The binder covers a surface made mostly of loops on a glucanase from Actinomycetes. This surface includes a cluster of arginines, a loop rich in glycine and proline with tryptophans beside it, and further loops that offer a tyrosine and exposed backbone. The binder is a 92-residue minibinder with two helices.

Target sequence: MTGARTVRFRAGARYGAAVLVCAGAVCLAWGPGPAAATDPGDGADSPFWVEPSGRAGKQARTWEERGRDGDAEAVRRIAEQPTAVWLTSDDPRAQAAHVTEEAERASRIPLLVAYNVPHRDCGQYSSGGAPTAAAYRAWVSRAAAGIGEHRAWVVLEPDAVAQWASGCLPKAAARERLGLLAEAVRTLKARRGVSVYVDAGNAGWISDQALLADALRRAGVGAADGFALNVSNFHTTPVTRQYGDRLSARLGGAHYIIDTSRNGNGPLRTDDPGAESWCNPPGRALGTPPTTATGDARVDAFVWVKRPGESDGSCRGAPPAGHWWSEYALGLARPPGEATPARPPLAAATTPG

Starting binder sequence: KKRTPEQRAKEDAIFDQLNELAKPVTAKLEILEKQQKAYGKALKKVVRSPEAGSPPLKALHAELQAGLNAVLAEKKKYEKVMIIIYEQQAEL

Modelled complex:
């Protein structure tokens, strides 16, 4: 696999004038590393697509109409940023086609998440994901067909490789999981405009990186553009980069992306009462906005894969997973030190664990 | 469209009433979540057993799965109520 490395070194429009400048040797022959050299990381210049009809945008408009101008301003910090669209429906072709067509009209690249692997919830109640390997293959083929010739970045199956590495899958599912992911990488990469990042979990999940690297190779990371870290989690960017750089080295320099959507304050501390640290933790904040200017040659982008303001699940009175939760969104989006809002967020009042 | 103090007070009262309505629903969901986790643990043990394919463990698996499905169905009813509550609060 050369896709991730070749993407880094391809002469894009940014580097097309290599021959013009150099009296010296180094100046233009090399395209890679532009993110490390230039941008401040503010996300304003990112190539990623901002969904115009997203839930955060609707919330901002509602609060403006209600005279809640400060709250509307805060939640616009979410609404103005590109976030991923999660492909979880029975009709991934229509969903992927709609998103990629809208993004193309805006001259932007959508971030998609493929999230339908069999035993998606790791065997405890088996209600998530495709019912069979064959159904999953067909689902991926339909998603790829929906993308067609358009550009997209795809995060492949949050949790799936780390679940395998942690040993939580039923034996039959464990035998087939990594091969299914490798097939999905091939199907998606057959679309010329598609970049694929295989999810690798987060810094607090799999400590045995030799095992994780082997699993990622078997999952087809070598044919992908790289791997994704910290999806839906809260580890800080520095902690995630330390973990990611070590994993990258084990994978021959594979590139990666980091979900910075909610990592601005790091994870909940383990000594906190009632701490399910991953499920709607209180006191979290937005992280660095999406950008390709990461300052690290191995890190292709900071992205918002988890959609801030959408619930992690029904823990401690939260709405079900993926449902909009306006007060939690407001808590994520408020600048530090702002005055207490007129209506406190429900999460703060219930202190979810 | 500017809210009067009276309109804001009414909206705050409705928001607080929605929080009060959510409390018993949240309590039910916590109970159901614990039951779901217990079924998940039991199913995990059955699936990982060296004898997982035996007729007794297949039968036990089916019983545990049926119990889990019943818990999930009941949980879904309360989750729908929570969705409505949060949708109403989002409008305030």

All structures and outcomes here come from computed predictions, not from measurements. Each mutant is made from, and compared with, the parent, meaning the best design so far.

In the starting design, E11 and D12 on the binder's first helix form salt bridges with target R66 and R343, respectively. On the second helix, binder E79, I83 and Y86 meet the target loop running from S314 to W325, while binder L68 and L72 rest against target Y125.

## Mutant 1: A90Q

After A90Q, the binder is predicted to lose affinity relative to the parent. Binder A90, near the end of the second helix, hydrogen-bonds through its backbone to target Q59. Glutamine keeps that bond and adds nothing with its longer side chain, so the contacts do not explain the loss. Alanine stays.

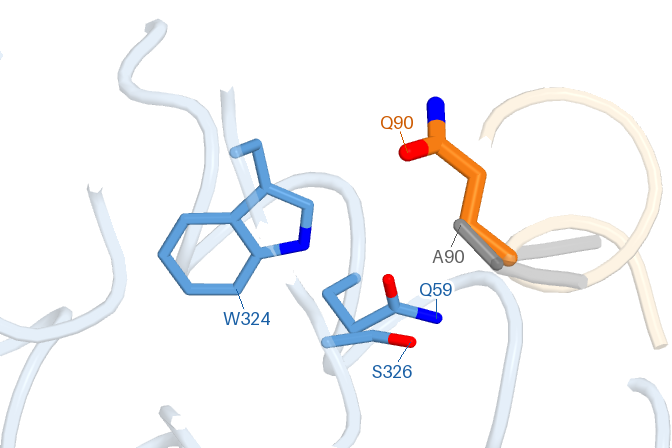
Binder edit A90Q is shown with the old side chain in gray, the new one in orange, and target Q59, W324 and S326 in blue. In every panel, a dashed line is a polar contact in that particular model; only those that persist from model to model count as bonds in the text.

## Mutant 2: N19I

As far as predicted binding goes, N19I is neutral. Binder N19, on the first helix, has no lasting contact with the target. Isoleucine reaches target L346, as does binder Q89 in this mutant. Isoleucine and leucine are a natural hydrophobic pair, but the contact apparently contributes little, and the edit is dropped.

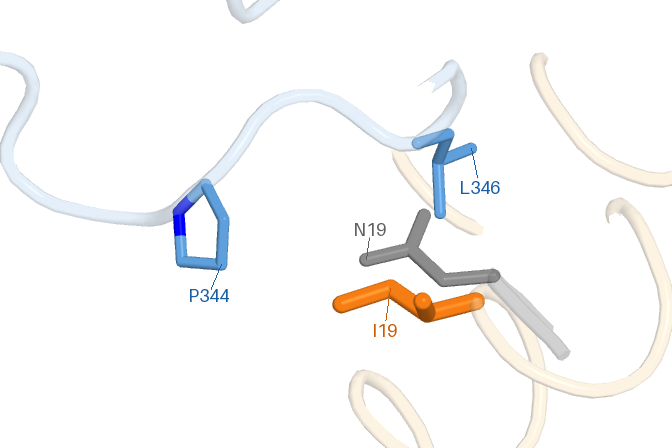
Binder edit N19I is shown with target P344 and L346.

## Mutant 3: Y86M and L92S

Y86M with L92S is predicted to give a far worse binder. In the parent, binder Y86 hydrogen-bonds to the backbone of target G317 and lies against G317, A318, P319 and W325. The binder's last residue, L92, only grazes target W63 and the arginine cluster.

The mutant cannot be placed reliably on the target, so its contacts are unknown. Losing the ring and its hydrogen bond is a plausible cause, but the two edits cannot be separated. Neither is kept.

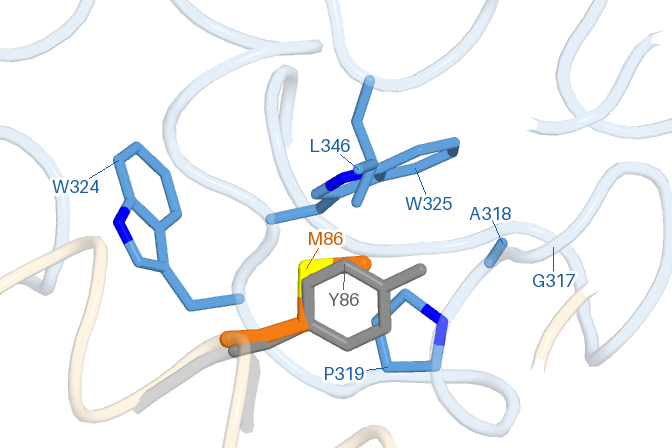
Binder edit Y86M is shown with target G317, A318, P319 and W325.

## Mutant 4: Y86H

After Y86H, the binder is expected to show a gain in affinity over the parent. Histidine preserves the hydrogen bond to the backbone of target G317 and still sits against A318, P319 and W325. The binder also shifts, bringing its R8 close to the like-charged target R343.

A smaller polar ring may fit this loop more comfortably, although the contacts alone do not establish why it helps. This mutant becomes the parent.

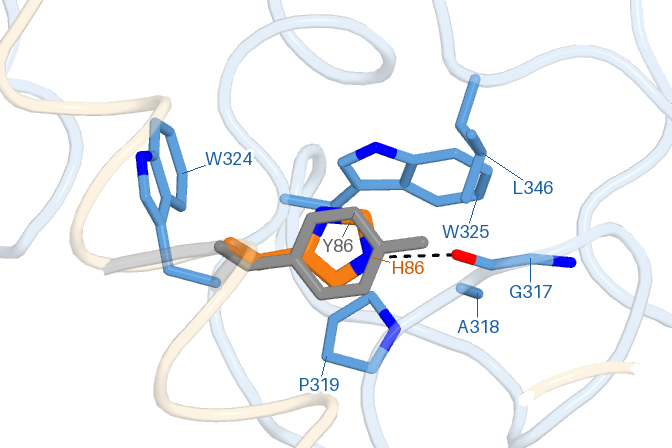
Binder edit Y86H is shown with target G317, A318, P319 and W325.

## Mutant 5: R8E and D12P

For modelled binding, R8E with D12P is detrimental. Binder R8, on the first helix, hydrogen-bonds to the backbone of target R66 and leans on R68, despite the positive charges of target R68 and R343. Glutamate holds no stable contact there. At binder position 12, proline trades the salt bridge with target R343 for contact with P345, and the binder moves.

The lost bridge and proline's tendency to disrupt helices could both matter, though neither edit is tested alone. The parent is unchanged.

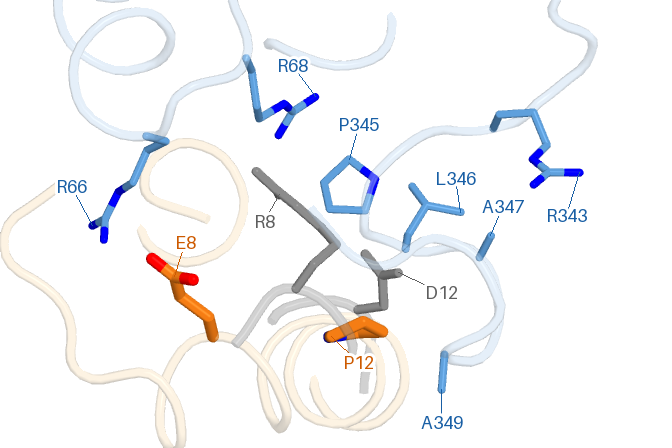
Binder edits D12P and R8E are shown with target R66, R68, R343 and P345.

## Mutant 6: L92E

The prediction for L92E is that it probably makes a worse binder. In the current parent, the backbone of binder L92 hydrogen-bonds to target R343. Glutamate loses that bond and only brushes target R66, R68 and R343. An acid looks well suited to these arginines, but no salt bridge forms, which may leave the lost bond uncompensated. Leucine stays.

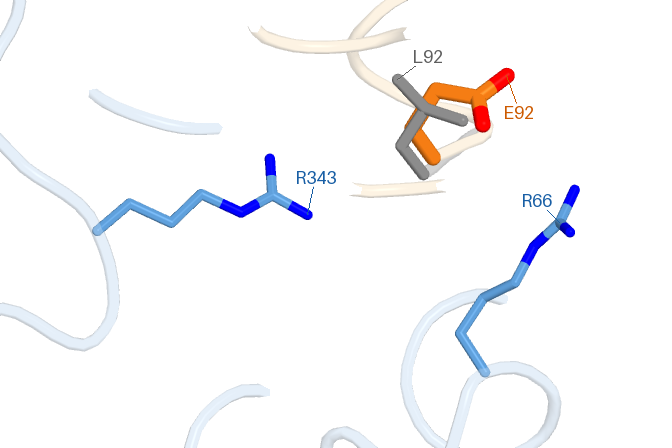
Binder edit L92E is shown with target R66 and R343.

## Mutant 7: R8Q and L92D

After R8Q and L92D, the binder shows a large loss in computed affinity. Binder Q8 gives up arginine's contacts with target R66 and R68. Binder D92 loses the backbone bond to target R343 and merely skims R66 and R68. The result echoes L92E and suggests that an acidic side chain suits this terminus poorly, although R8Q may share the blame. Both edits are discarded.

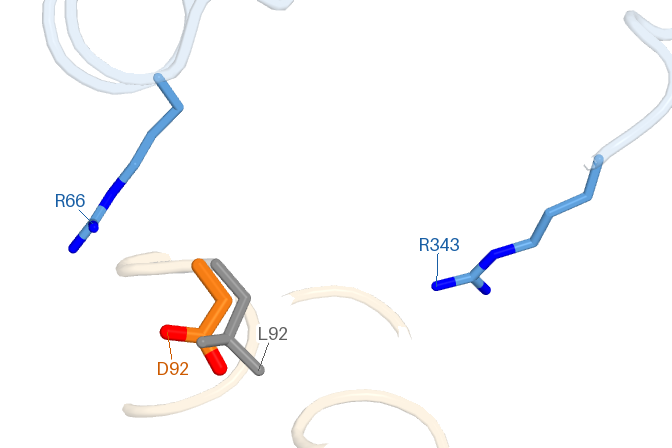
Binder edit L92D is shown with target R66 and R343.

## Mutant 8: M82N

Where predicted binding is concerned, M82N is detrimental. Binder M82, on the second helix, lies against target G317, whereas asparagine makes only glancing contact with the stretch from G317 to P320. Glycine leaves the backbone exposed, and a long, nonpolar side chain probably covers it better than a short amide. Methionine is retained.

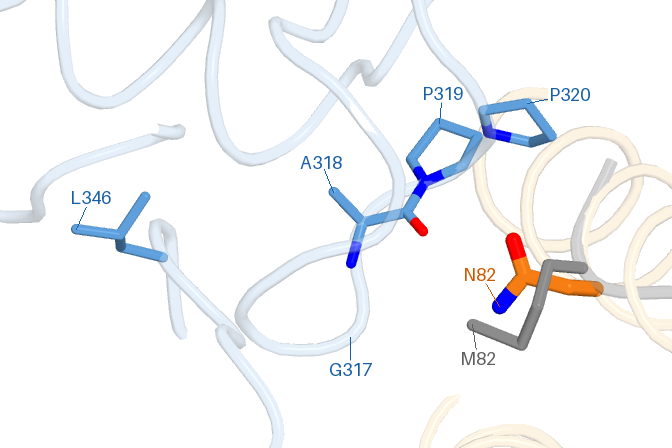
Binder edit M82N is shown with target G317, A318, P319 and P320.

## Mutant 9: E33F

E33F is modelled as a probably neutral change. Binder E33, on the first helix, has no persistent partner, while phenylalanine reaches target E276. The binder shifts, and its R8 moves away from target R68 and R343. A nonpolar ring offers little to a carboxylate, which may be why the added contact brings no gain. The parent stands.

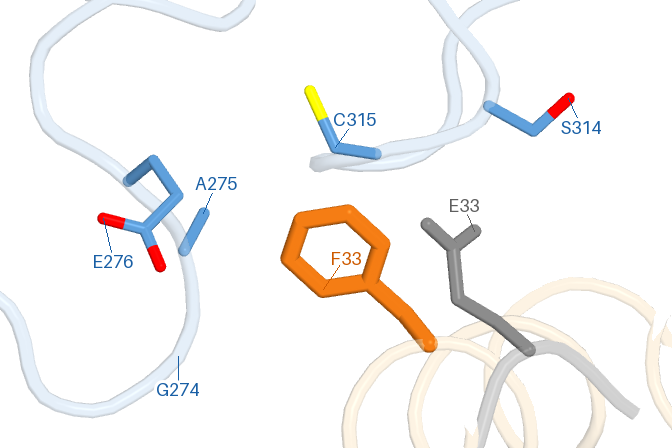
Binder edit E33F is shown with target E276, S314 and C315.

## Mutant 10: K44L

After K44L, predicted affinity is on a par with the parent's. Binder K44, late in the first helix, has only a faint contact with target Q124. Leucine settles against target P170, and binder V47 joins it. This small hydrophobic patch appears to offer no net advantage, and the edit is not carried forward.

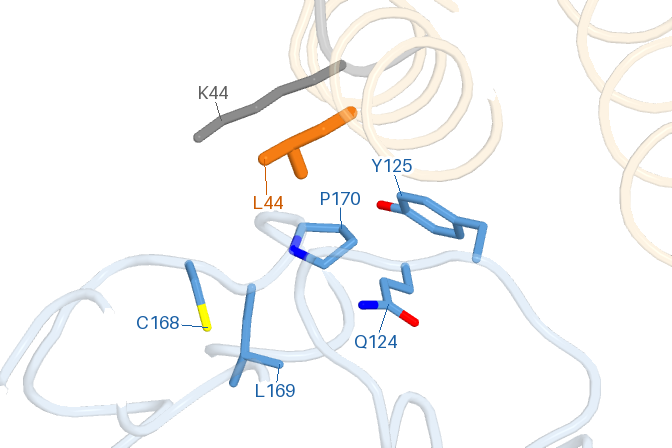
Binder edit K44L is shown with target Q124, Y125 and P170.

## Mutant 11: K44T and E91W

As far as computed binding goes, K44T with E91W is detrimental. Binder T44 remains at the fringe of the interface, near target Q124 and Y125. At the end of the second helix, binder W91 keeps the backbone hydrogen bond to target R66 and also rests against that residue. Binder A90 gains a backbone bond to target W63.

These added contacts do not account for the loss, and neither edit can be singled out. The parent keeps K44 and E91.

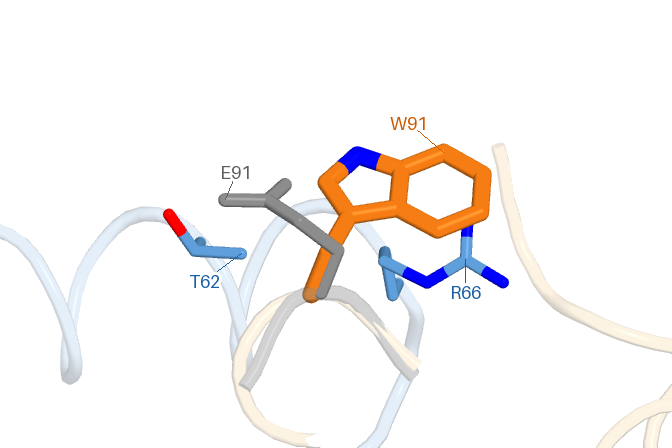
Binder edit E91W is shown with target T62 and R66.

## Mutant 12: R8K and E11D

By prediction, R8K with E11D is probably neutral. Binder K8 loses arginine's contacts, but D11 preserves the salt bridge with target R66. As the binder shifts, its R3 moves from target R66 to G67 and R68, and its T26 leaves target G317. This region seems able to rearrange around edits that conserve charge. Neither edit is adopted.

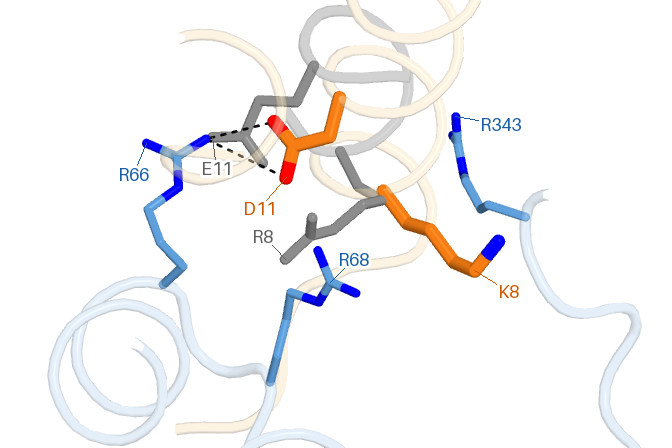
Binder edits R8K and E11D are shown with target R66, R68 and R343.

## Mutant 13: E33R and R48N

After E33R and R48N, the binder is predicted to gain affinity over the parent. Where binder E33 had no regular partner, R33 forms a salt bridge with target E276, hydrogen-bonds to the backbone of S314 and lies along C315. Binder R48 only grazed target G167 and L169, whereas N48 hydrogen-bonds to target K171 through both its backbone and its side chain.

Arginine plausibly supplies the complementary charge that glutamate and phenylalanine lacked, but either edit could contribute to the gain. Both enter the new parent.

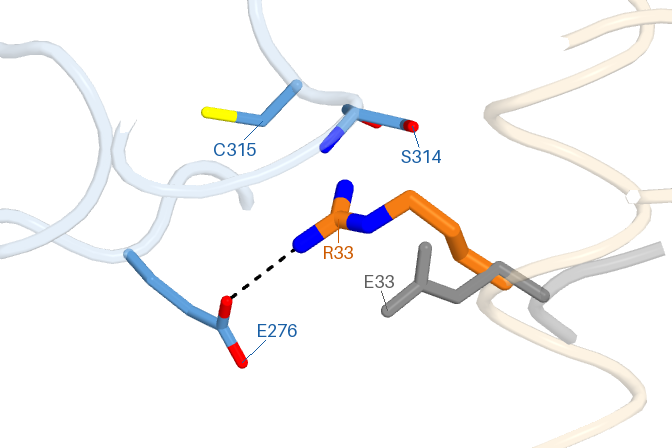
Binder edit E33R is shown with target E276, S314 and C315.

## Mutant 14: R3K and R8A

For predicted binding, R3K with R8A is neutral. In the binder's opening loop, K3 stays against target R66 as arginine did and adds a hydrogen bond to its backbone, but it also approaches the positive target R343. Meanwhile, R8A removes a positive binder charge from beside that same residue. These effects may offset each other, and the parent is retained.

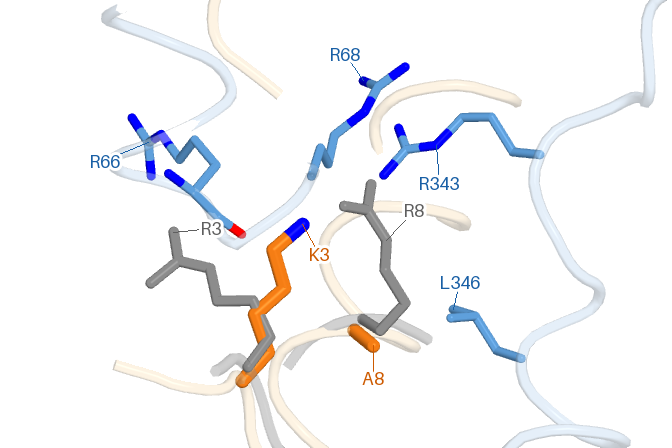
Binder edits R3K and R8A are shown with target R66, R68 and R343.

## Mutant 15: N48H

N48H comes out as probably neutral in the prediction. Histidine gives up the hydrogen bonds between binder N48 and target K171, and sits only loosely by target G167, C168 and L169. Those bonds therefore seem dispensable, which hints that E33R supplied much of the gain in mutant 13. Asparagine stays.

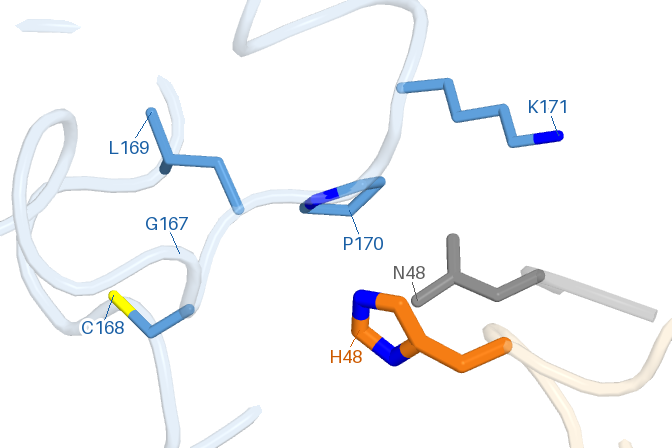
Binder edit N48H is shown with target G167, C168, L169 and K171.

## Mutant 16: K44R

After K44R, the binder is expected to match the parent in affinity. In this parent, binder K44 hydrogen-bonds to the backbone of target G167 and rests on C168. Arginine loses the bond and makes only slight contact with target C122 and C168. Together with K44L, this suggests a tolerant position. The edit is not kept.

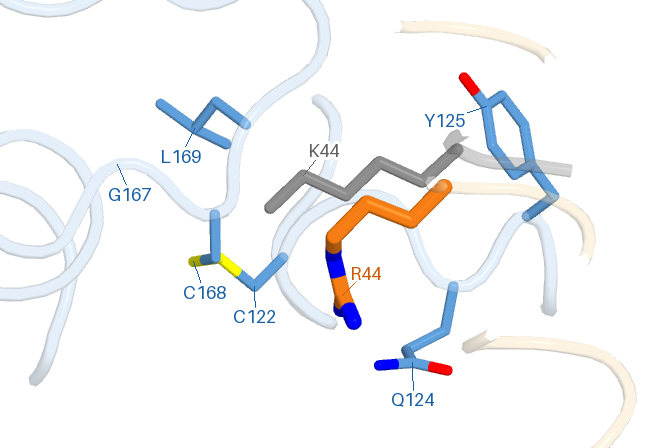
Binder edit K44R is shown with target C122, G167 and C168.

## The resulting design

The best design carries Y86H, E33R and R48N. It is predicted to bind far better than the starting design, and its interface is modelled with confidence.

Final binder sequence: KKRTPEQRAKEDAIFDQLNELAKPVTAKLEILRKQQKAYGKALKKVVNSPEAGSPPLKALHAELQAGLNAVLAEKKKYEKVMIIIHEQQAEL

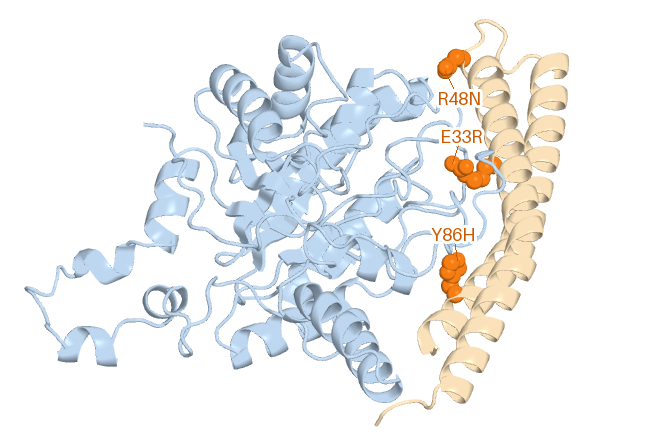
The final complex is shown with the target in pale blue, the binder in pale orange, and the side chains that differ from the start as orange spheres.

## What this target wants

Against the target loop from S314 to W325, the predictions favor a compact polar ring at binder position 86, where histidine hydrogen-bonds to target G317 and W325 in the final model. They also favor nonpolar methionine over asparagine at binder position 82. At position 33 they point to a long, positive side chain that reaches target E276, although arginine appears only alongside an edit at 48.

Facing the target's arginines, the preferred designs keep acids at binder positions 11 and 12. Other contacts in the final model are untested by edits, including binder F15 with target E327 and R343, binder L43 and L68 with target Y125, and binder E79 and I83 with target P320. Binder positions 3, 8, 19, 44 and 48 tolerate at least some substitutions.

The predictions disfavor glutamine at binder position 90 and acids at 92. Proline at 12, methionine at 86 and tryptophan at 91 also warrant caution, though each appears only in a paired edit. Added nonpolar contact is not enough by itself: the favored design matches the target's charges and exposed backbone while leaving the binder's C-terminal residues as they are.